Q: The target is a response regulator from the Terrabacteria group.

Target sequence: MPRILIADDSPAIRLLVKRHLQTDGHEVVEAADGPEALELGRNESFDLAILDQLMPGLKGIDVLQTWRSEGRDFPVVLLSGVDDHHAVVNSLSEGAADYIRKPFSPTELKARIDRILVTPA

Starting nanobody: QVQLVESGGGLVRTGGSLRLSCAASGSTSRNLYFKWYRQAPGLQREWIATIDPKGKPFYASSVEGRFTGSRENEETVYLYLNNLEPEDTAVYYCEVFVKETKREYWGQGTQVTVSS

Here is the predicted structure of the unmutated complex.
């Protein structure tokens, strides 16, 4: 059963994502800011992480880069707002598995997540 | 507009110590997240530490145990660099994130050079 981290400082976005993923039987762990997400990925195992790019304390790309430098290699999807659209190229070149703009449909998010999760390491 | 001044860089020998400081001015926020980054020649900028508004530090594993972040007040933080190695040679940047506006501000950087 996939175990998925969702990190976003918006409780509404976290709830939206959690509910859609739990419908498929995924286990969902939440983080409300960058440092919390960082520590969870250090101390726990995940099949995938979904990180908002603009979070208090650490940007999603910084969390990703830190995990990679520490040997954590689970796939990461970054969420980006309209003002962050320039980060798309950098995010993919920095090792993100996908990049999704806000606002996103839950169906689109789930389809992208499912595609990543069926690809074995 | 928030302005940042970093200071404390310099040349030290392997095993030496430095204290970097970052002072922010022009903000009325009590919710400043201070972040330290470094960039060695030819490498990408690397996050190394965050000090949250309550003064709690978070570190990249590459520096944990050697570097210590502390918050002097709402506008000033320190990063103590101990047991420095040549691989720590970089320009060190302070960044401030203002929670209320979600805006980031960067300092100009301070050079740290660690010789053999």
């Amino acid at each position: 059963m996939p175990r998925i981290l969702i990190a976003d400082d918006s409780p509404a976005i976290r709830l939206l994502v959690k509910r859609h993923l739990q419908t498929d039987g995924h286990e969902v762990v939440e983080a409300a800011d960058g440092p919390e997400a960082l520590e969870l990925g250090r101390n726990e195992s995940f099949d995938l992480a979904i990180l908002d790019q603009l979070m208090p304390g650490l940007k999603g790309i910084d969390v990703l880069q830190t995990w990679r430098s520490e040997g954590r290699d689970f796939p990461v999807v970054l969420l980006s707002g309209v003002d962050d659209h320039h980060a798309v190229v950098n995010s993919l070149s920095e090792g993100a598995a996908d990049y999704i703009r806000k606002p996103f449909s839950p169906t689109e998010l789930k389809a992208r997540i499912d595609r990543i999760l069926v690809t074995p390491a | 507009q928030v302005q940042l001044v970093e200071s404390g860089g310099g040349l030290v020998r392997t095993g030496g110590s430095l204290r970097l400081s970052c002072a922010a001015s022009g903000s009325t926020s009590r919710n400043l997240y201070f972040k330290w980054y470094r960039q060695a020649p030819g490498l990408q900028r690397e996050w190394i530490a965050t000090i949250d508004p309550k003064g709690k530090p978070f570190y990249a594993s590459s520096v944990e145990g050697r570097f210590t972040g502390s918050r002097e007040n709402e506008e000033t933080v320190y990063l103590y660099l101990n047991n420095l190695e040549p691989e720590d040679t970089a320009v060190y940047y302070c960044e401030v994130f203002v929670k209320e506006t979600k805006r980031e501000y960067w300092g100009q950087g301070t050079q740290v050079t660690v010789s053999s």

All structures and outcomes here come from computational prediction, so real binding may differ.

Numbering each chain sequentially, what happens when the binder changes phenylalanine 58 to tyrosine and lysine 102 to glutamate?

A: Phe58 in CDR2 rests on target Pro35, while Lys102 in CDR3 forms a salt bridge with target Asp9 and touches Leu54. Predicted affinity is essentially unchanged, so the parent sequence stays. Tyr58 also reaches target Glu39, but Glu102 puts a negative charge beside Asp9. A gain and a loss may cancel.

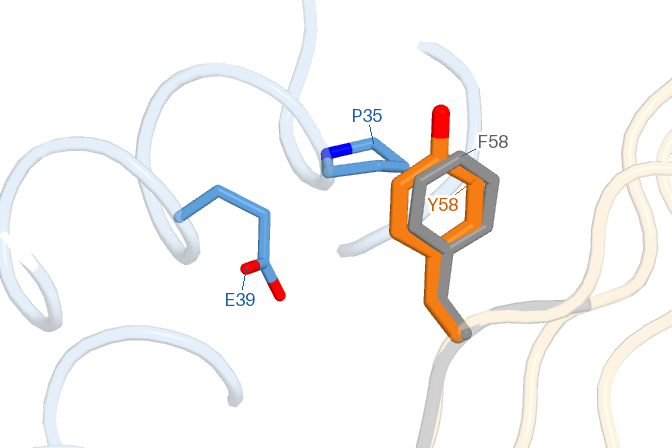
Phenylalanine 58 to tyrosine near target Pro35 and Glu39, with the old side chain gray, the new one orange and target residues blue. In every panel, a dashed line is a polar contact in that particular model; the text goes by what most predictions agree on, which may be fewer bonds.

Q: What about tyrosine 59 to glutamine with phenylalanine 97 to isoleucine?

A: The backbone of Tyr59 in CDR2 hydrogen-bonds to target Arg42, and Phe97 in CDR3 lies against target Leu54 and Pro56. This mutant is expected to be a much weaker binder and is dropped. It has no reliable bound structure. Losing the flat ring against that nonpolar patch could be responsible, but neither mutation is isolated.

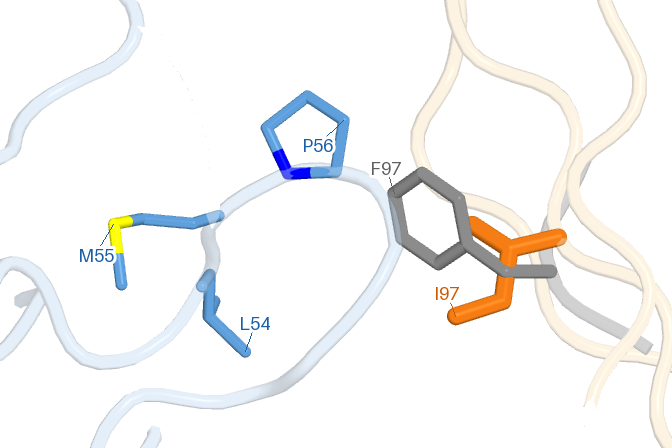
Phenylalanine 97 to isoleucine, with target Leu54, Met55 and Pro56.

Q: And phenylalanine 97 to leucine with lysine 102 to proline?

A: Both original residues touch target Leu54, with Phe97 also on Pro56 and Lys102 paired with Asp9. Predicted affinity falls sharply, and the parent sequence is kept. The binder's placement becomes uncertain. Proline removes the charge and restricts the backbone, which may compound the loss of the ring.

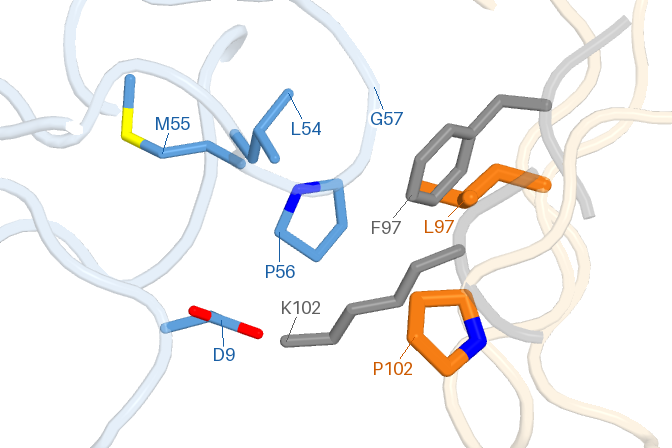
Phenylalanine 97 to leucine and lysine 102 to proline, with target Asp9 and Leu54 through Gly57.

Q: How do leucine 32 to lysine and aspartate 52 to tyrosine fare?

A: Neither Leu32 in CDR1 nor the binder's Asp52 in CDR2 touches the target consistently. The predicted effect is strongly negative, so both mutations are discarded. No dependable complex emerges, and the original contacts do not explain why.

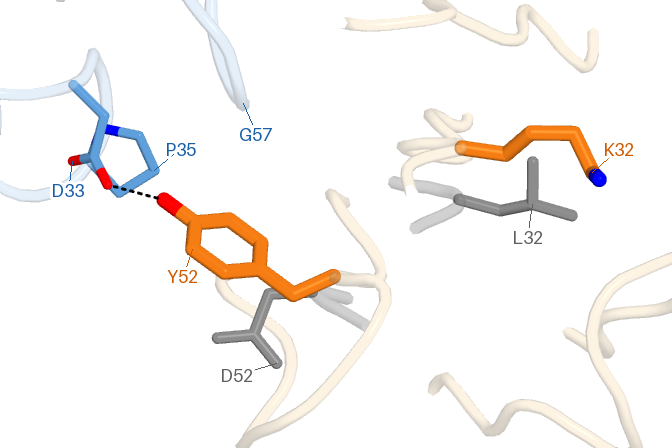
Leucine 32 to lysine and aspartate 52 to tyrosine, with target Asp33, Pro35 and Gly57.

Q: What does proline 57 to threonine do?

A: Pro57 in CDR2 has no lasting contact with the target. The mutant is expected to be a stronger binder and becomes the parent sequence. Thr57 makes no lasting contact either, so any benefit is probably indirect, perhaps through a less constrained backbone.

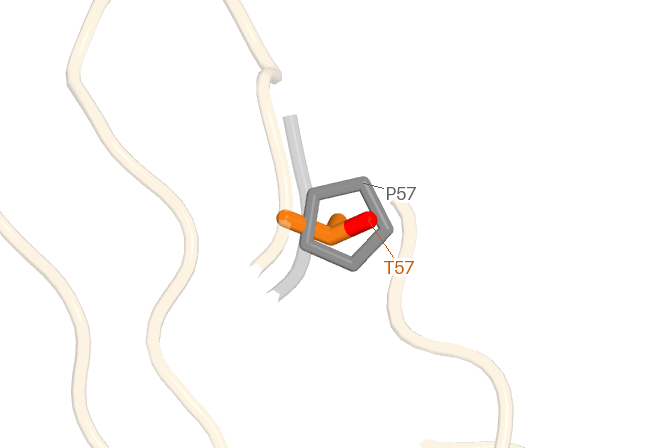
Proline 57 to threonine, with no target residue near enough to draw.

Q: What about tyrosine 33 to methionine with phenylalanine 58 to tryptophan?

A: Tyr33 in CDR1 covers target Pro56 and Gly57, and Phe58 sits on target Pro35. The pair is computed to be highly unfavorable and is left behind. The binder has no well-defined position. Methionine may cover the target less well than a ring, or tryptophan may be too bulky.

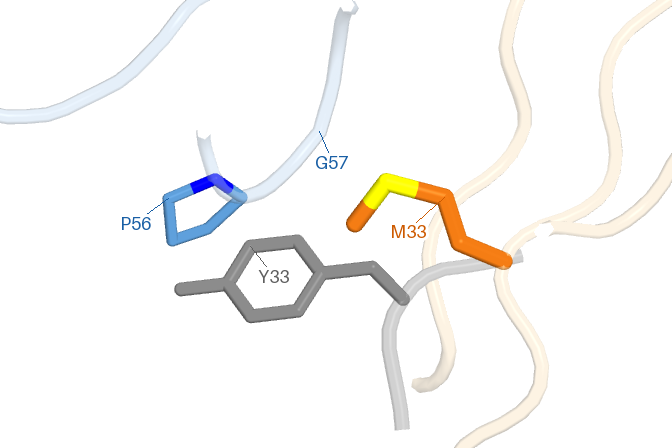
Tyrosine 33 to methionine, with target Pro56 and Gly57.

Q: And aspartate 52 to serine with threonine 57 to proline?

A: Neither binder residue engages the target steadily. Predicted affinity falls, so Asp52 and Thr57 stay. The replacements make no steady contacts either. Restoring proline presumably gives back the earlier gain, leaving the role of serine unclear.

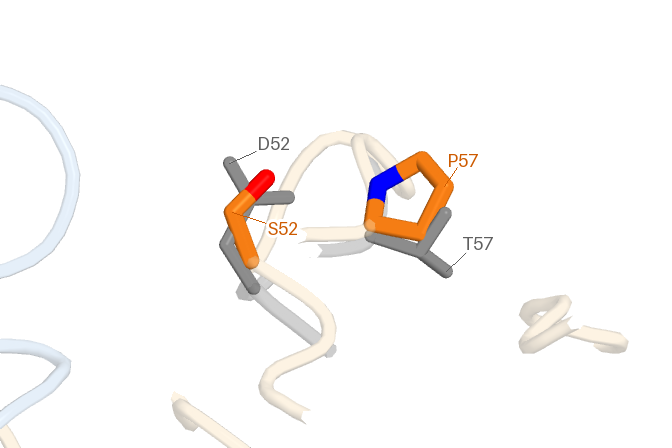
Aspartate 52 to serine and threonine 57 to proline, with no target residue near enough to draw.

Q: What follows from threonine 50 to alanine with phenylalanine 97 to valine?

A: Thr50 in CDR2 touches target Gly57 and hydrogen-bonds to its backbone, while Phe97 now lies on target Met55 and Pro56. A far weaker binder is expected, and the parent sequence stands. The complex cannot be modelled with confidence. Both side chains shrink, plausibly leaving too little surface against this target loop.

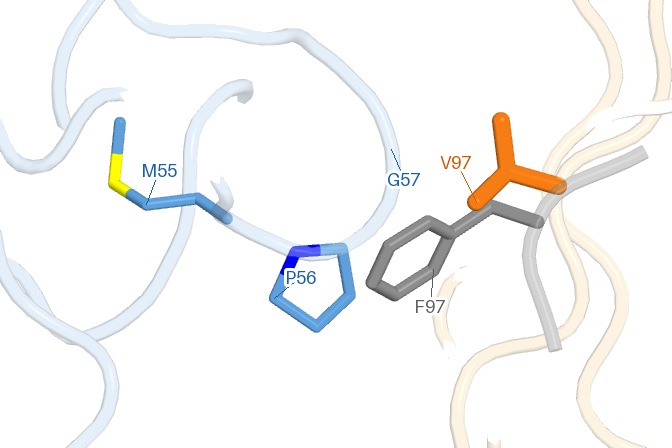
Phenylalanine 97 to valine, with target Met55, Pro56 and Gly57.

Q: What about threonine 50 to tyrosine with phenylalanine 58 to aspartate?

A: Thr50 meets target Gly57, and Phe58 meets target Pro35. Predicted affinity drops steeply, so neither mutation is kept. No trustworthy binding arrangement appears. Tyrosine may crowd the loop, while aspartate replaces a nonpolar ring with a negative charge near the acidic target Glu39.

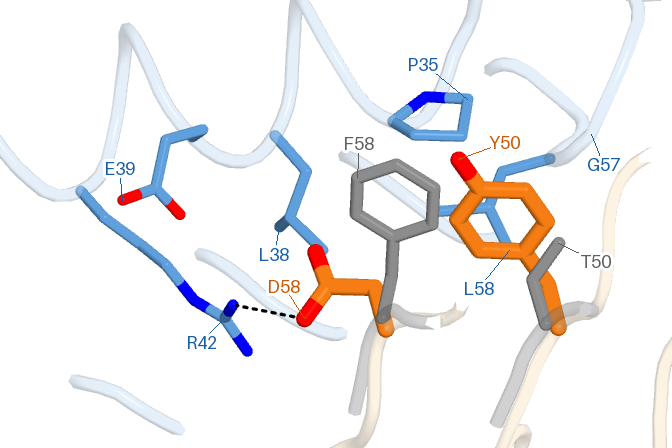
Threonine 50 to tyrosine and phenylalanine 58 to aspartate, with target Pro35, Leu38, Glu39, Arg42, Gly57 and Leu58.

Q: How about tyrosine 33 to histidine with lysine 102 to arginine?

A: Tyr33 lies over target Pro56 and Gly57, and Lys102 contacts target Asp9 and Leu54. The predicted effect is positive, and both mutations enter the parent sequence. His33 keeps the same contacts. Arg102 forms salt bridges with target Asp9 and Asp52 and hydrogen-bonds to the Leu54 backbone, despite lying near the target's own Lys102. Its broad guanidinium group likely suits this acidic site, though it is not tested alone.

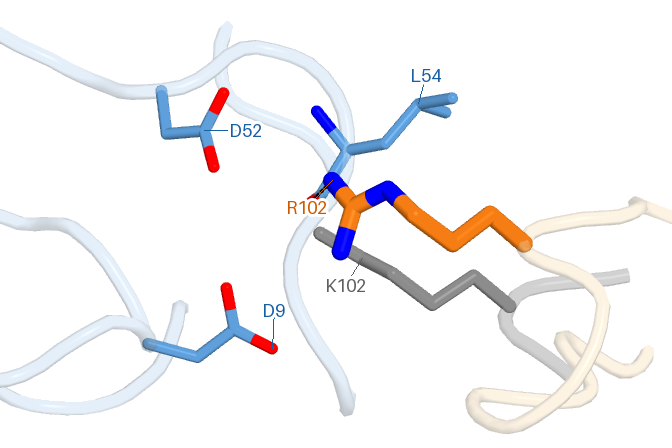
Lysine 102 to arginine, with target Asp9, Asp52 and Leu54.

Q: What does phenylalanine 97 to tryptophan do?

A: Phe97 here spans target Leu54, Met55 and Pro56. The mutation is computed to be very unfavorable, so phenylalanine stays. Trp97 touches only Leu54, and the binder's Arg102 loses its salt bridges and backbone hydrogen bond. Since the mutants with smaller aliphatic residues also fare badly, the site seems to need phenylalanine's particular size and shape.

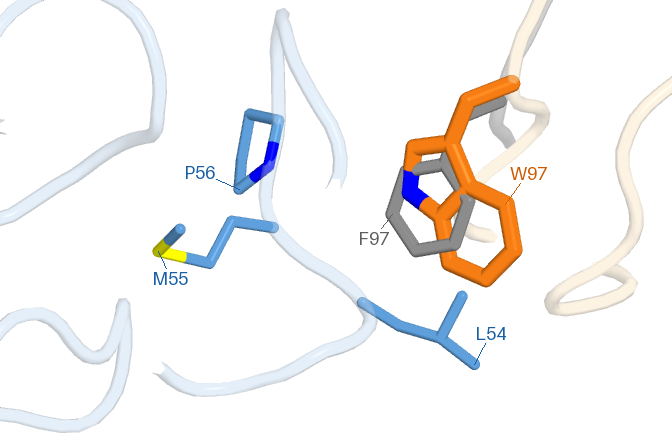
Phenylalanine 97 to tryptophan, with target Leu54, Met55 and Pro56.

Q: And histidine 33 to tyrosine with threonine 50 to isoleucine?

A: His33 rests on target Pro56 and Gly57, and Thr50 hydrogen-bonds to the Gly57 backbone. Predicted affinity rises, and this becomes the parent sequence. Tyr33 keeps the ring contacts and also touches and hydrogen-bonds to target Asp33. Ile50 nestles against target Pro35 and Leu58, probably suiting that nonpolar surface.

Elsewhere, binder Lys35 now hydrogen-bonds to the Gly57 backbone, framework Trp47 hydrogen-bonds to target Thr66, and Phe58 reaches target Glu39, while binder Tyr37 lets go of target Asp62. The gain may come from this wider adjustment.

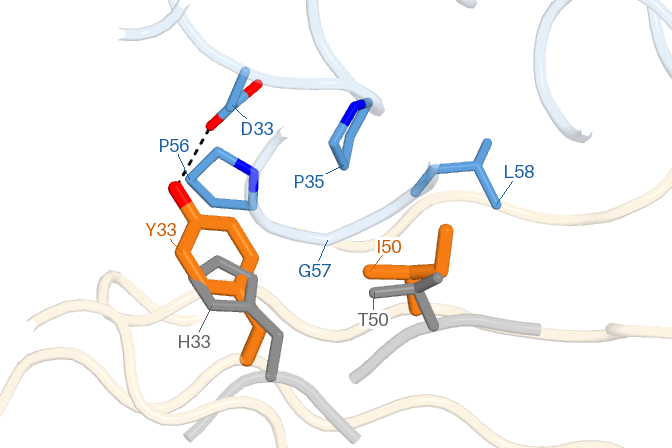
Histidine 33 to tyrosine and threonine 50 to isoleucine, with target Asp33, Pro35, Pro56, Gly57 and Leu58.

Q: What about lysine 35 to glycine with aspartate 52 to lysine?

A: Lys35 in CDR1 bonds to the backbone of target Gly57, while the binder's Asp52 has no regular partner. The mutant is expected to bind more strongly, and both mutations carry forward. Gly35 makes no steady contact, but Lys52 forms salt bridges with target Asp33 and Glu36. Binder Phe97 also picks up target Leu54 and Met55, and Arg102 pairs with target Asp52. Reversing the charge beside an acidic patch is a plausible reason, although glycine may help by freeing space.

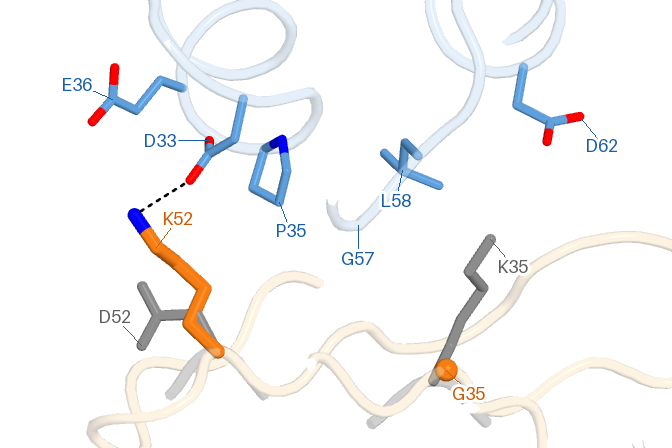
Lysine 35 to glycine and aspartate 52 to lysine, with target Asp33, Pro35, Glu36, Gly57, Leu58 and Asp62.

Q: How do isoleucine 50 to threonine and lysine 52 to leucine fare?

A: Ile50 sits against target Pro35, Gly57 and Leu58, and Lys52 pairs with target Asp33 and Glu36. The predicted effect is negative, so the parent sequence is retained. Thr50 recovers the Gly57 hydrogen bond, but Leu52 only grazes Pro35. Binder Tyr33 loses target Asp33, and Trp47 loses its bond to Thr66. New contacts from binder Tyr37 and Arg45 to target Asp62 apparently cannot compensate, and Arg45 also approaches the positive target Lys59.

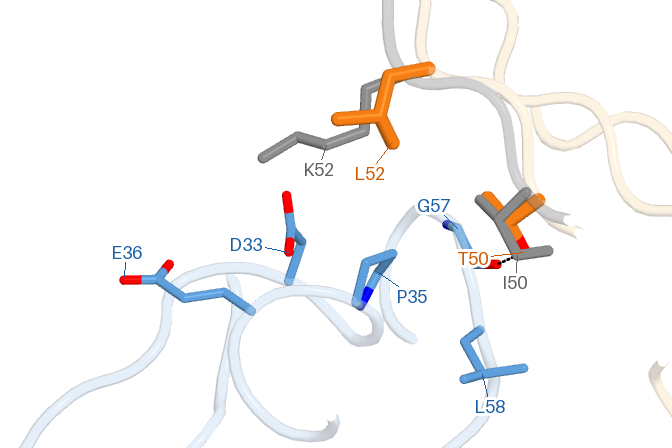
Isoleucine 50 to threonine and lysine 52 to leucine, with target Asp33, Pro35, Glu36, Gly57 and Leu58.

Q: And tyrosine 33 to aspartate with lysine 52 to leucine?

A: Both original residues engage target Asp33, with Tyr33 also covering Pro56 and Gly57, and Lys52 reaching Glu36. Predicted affinity falls a long way, and the mutant is set aside. Its bound position is unresolved. Adding a negative charge and removing a positive one probably suits this acidic patch poorly, and the ring is lost too.

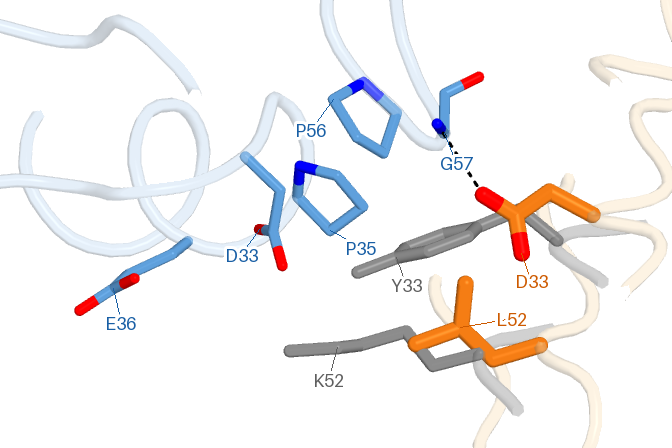
Tyrosine 33 to aspartate and lysine 52 to leucine, with target Asp33, Pro35, Glu36, Pro56 and Gly57.

Q: What about tyrosine 33 to leucine with glutamate 104 to tyrosine?

A: Tyr33 contacts target Asp33, Pro56 and Gly57, while Glu104 in CDR3 forms a salt bridge with target Lys59. This mutant is expected to be a much weaker binder and is not kept. Leu33 holds only Pro56 and Gly57. Tyr104 lies against target Leu54 and Lys59 and hydrogen-bonds to the Met55 and Gly57 backbones, while binder Glu95 pairs with Lys59. However, Phe97 loses Leu54 and Met55, and Arg102 loses target Asp52, suggesting the new ring displaces more useful contacts.

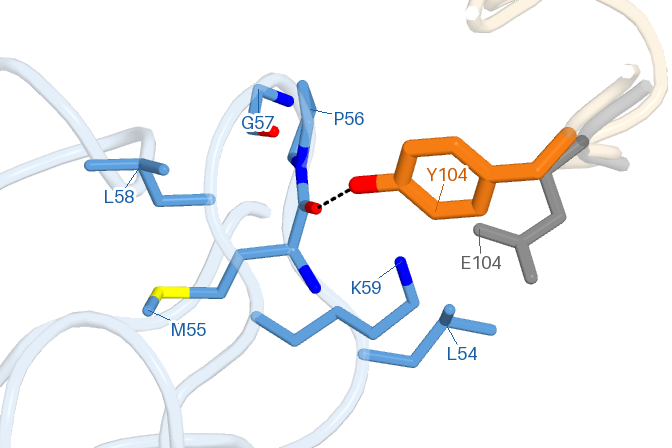
Glutamate 104 to tyrosine, with target Leu54 through Lys59.

Q: Which design is best overall?

A: It combines lysine 35 to glycine, threonine 50 to isoleucine, aspartate 52 to lysine, proline 57 to threonine and lysine 102 to arginine. It is expected to be a much stronger binder than the starting nanobody, and its interface is predicted with confidence.

Final sequence: QVQLVESGGGLVRTGGSLRLSCAASGSTSRNLYFGWYRQAPGLQREWIAIIKPKGKTFYASSVEGRFTGSRENEETVYLYLNNLEPEDTAVYYCEVFVKETRREYWGQGTQVTVSS

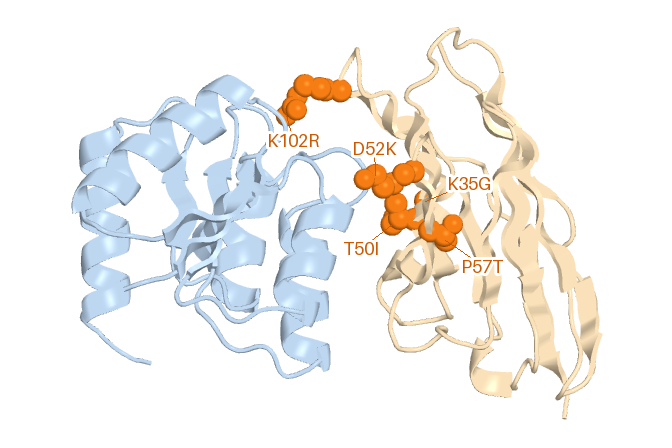
The whole final complex, with the target pale blue, the binder pale orange and side chains that differ from the start as orange spheres.

Q: What does this target want from a binder?

A: The predictions favor close-fitting side chains around the target loop from Leu54 to Leu58. On the binder, that means phenylalanine at 97, a ring at 33, with tyrosine also reaching target Asp33, and isoleucine at 50. Binder Trp47 covers target Leu38 and Leu58, Phe58 covers Pro35 and Glu39, and the Tyr59 backbone meets Arg42.

Around this core, they favor complementary charges: binder Lys52 for target Asp33 and Glu36, Arg102 for target Asp9 and Asp52, and Glu104 for target Lys59. Threonine is preferred to proline at binder position 57, and glycine is accommodated at 35.

The predictions argue against resizing Phe97. With less certainty, because those mutations come in pairs, they also discourage losing the ring at 33, very small or bulky residues at 50, tyrosine at 104, and negative charge facing the target's acidic patches.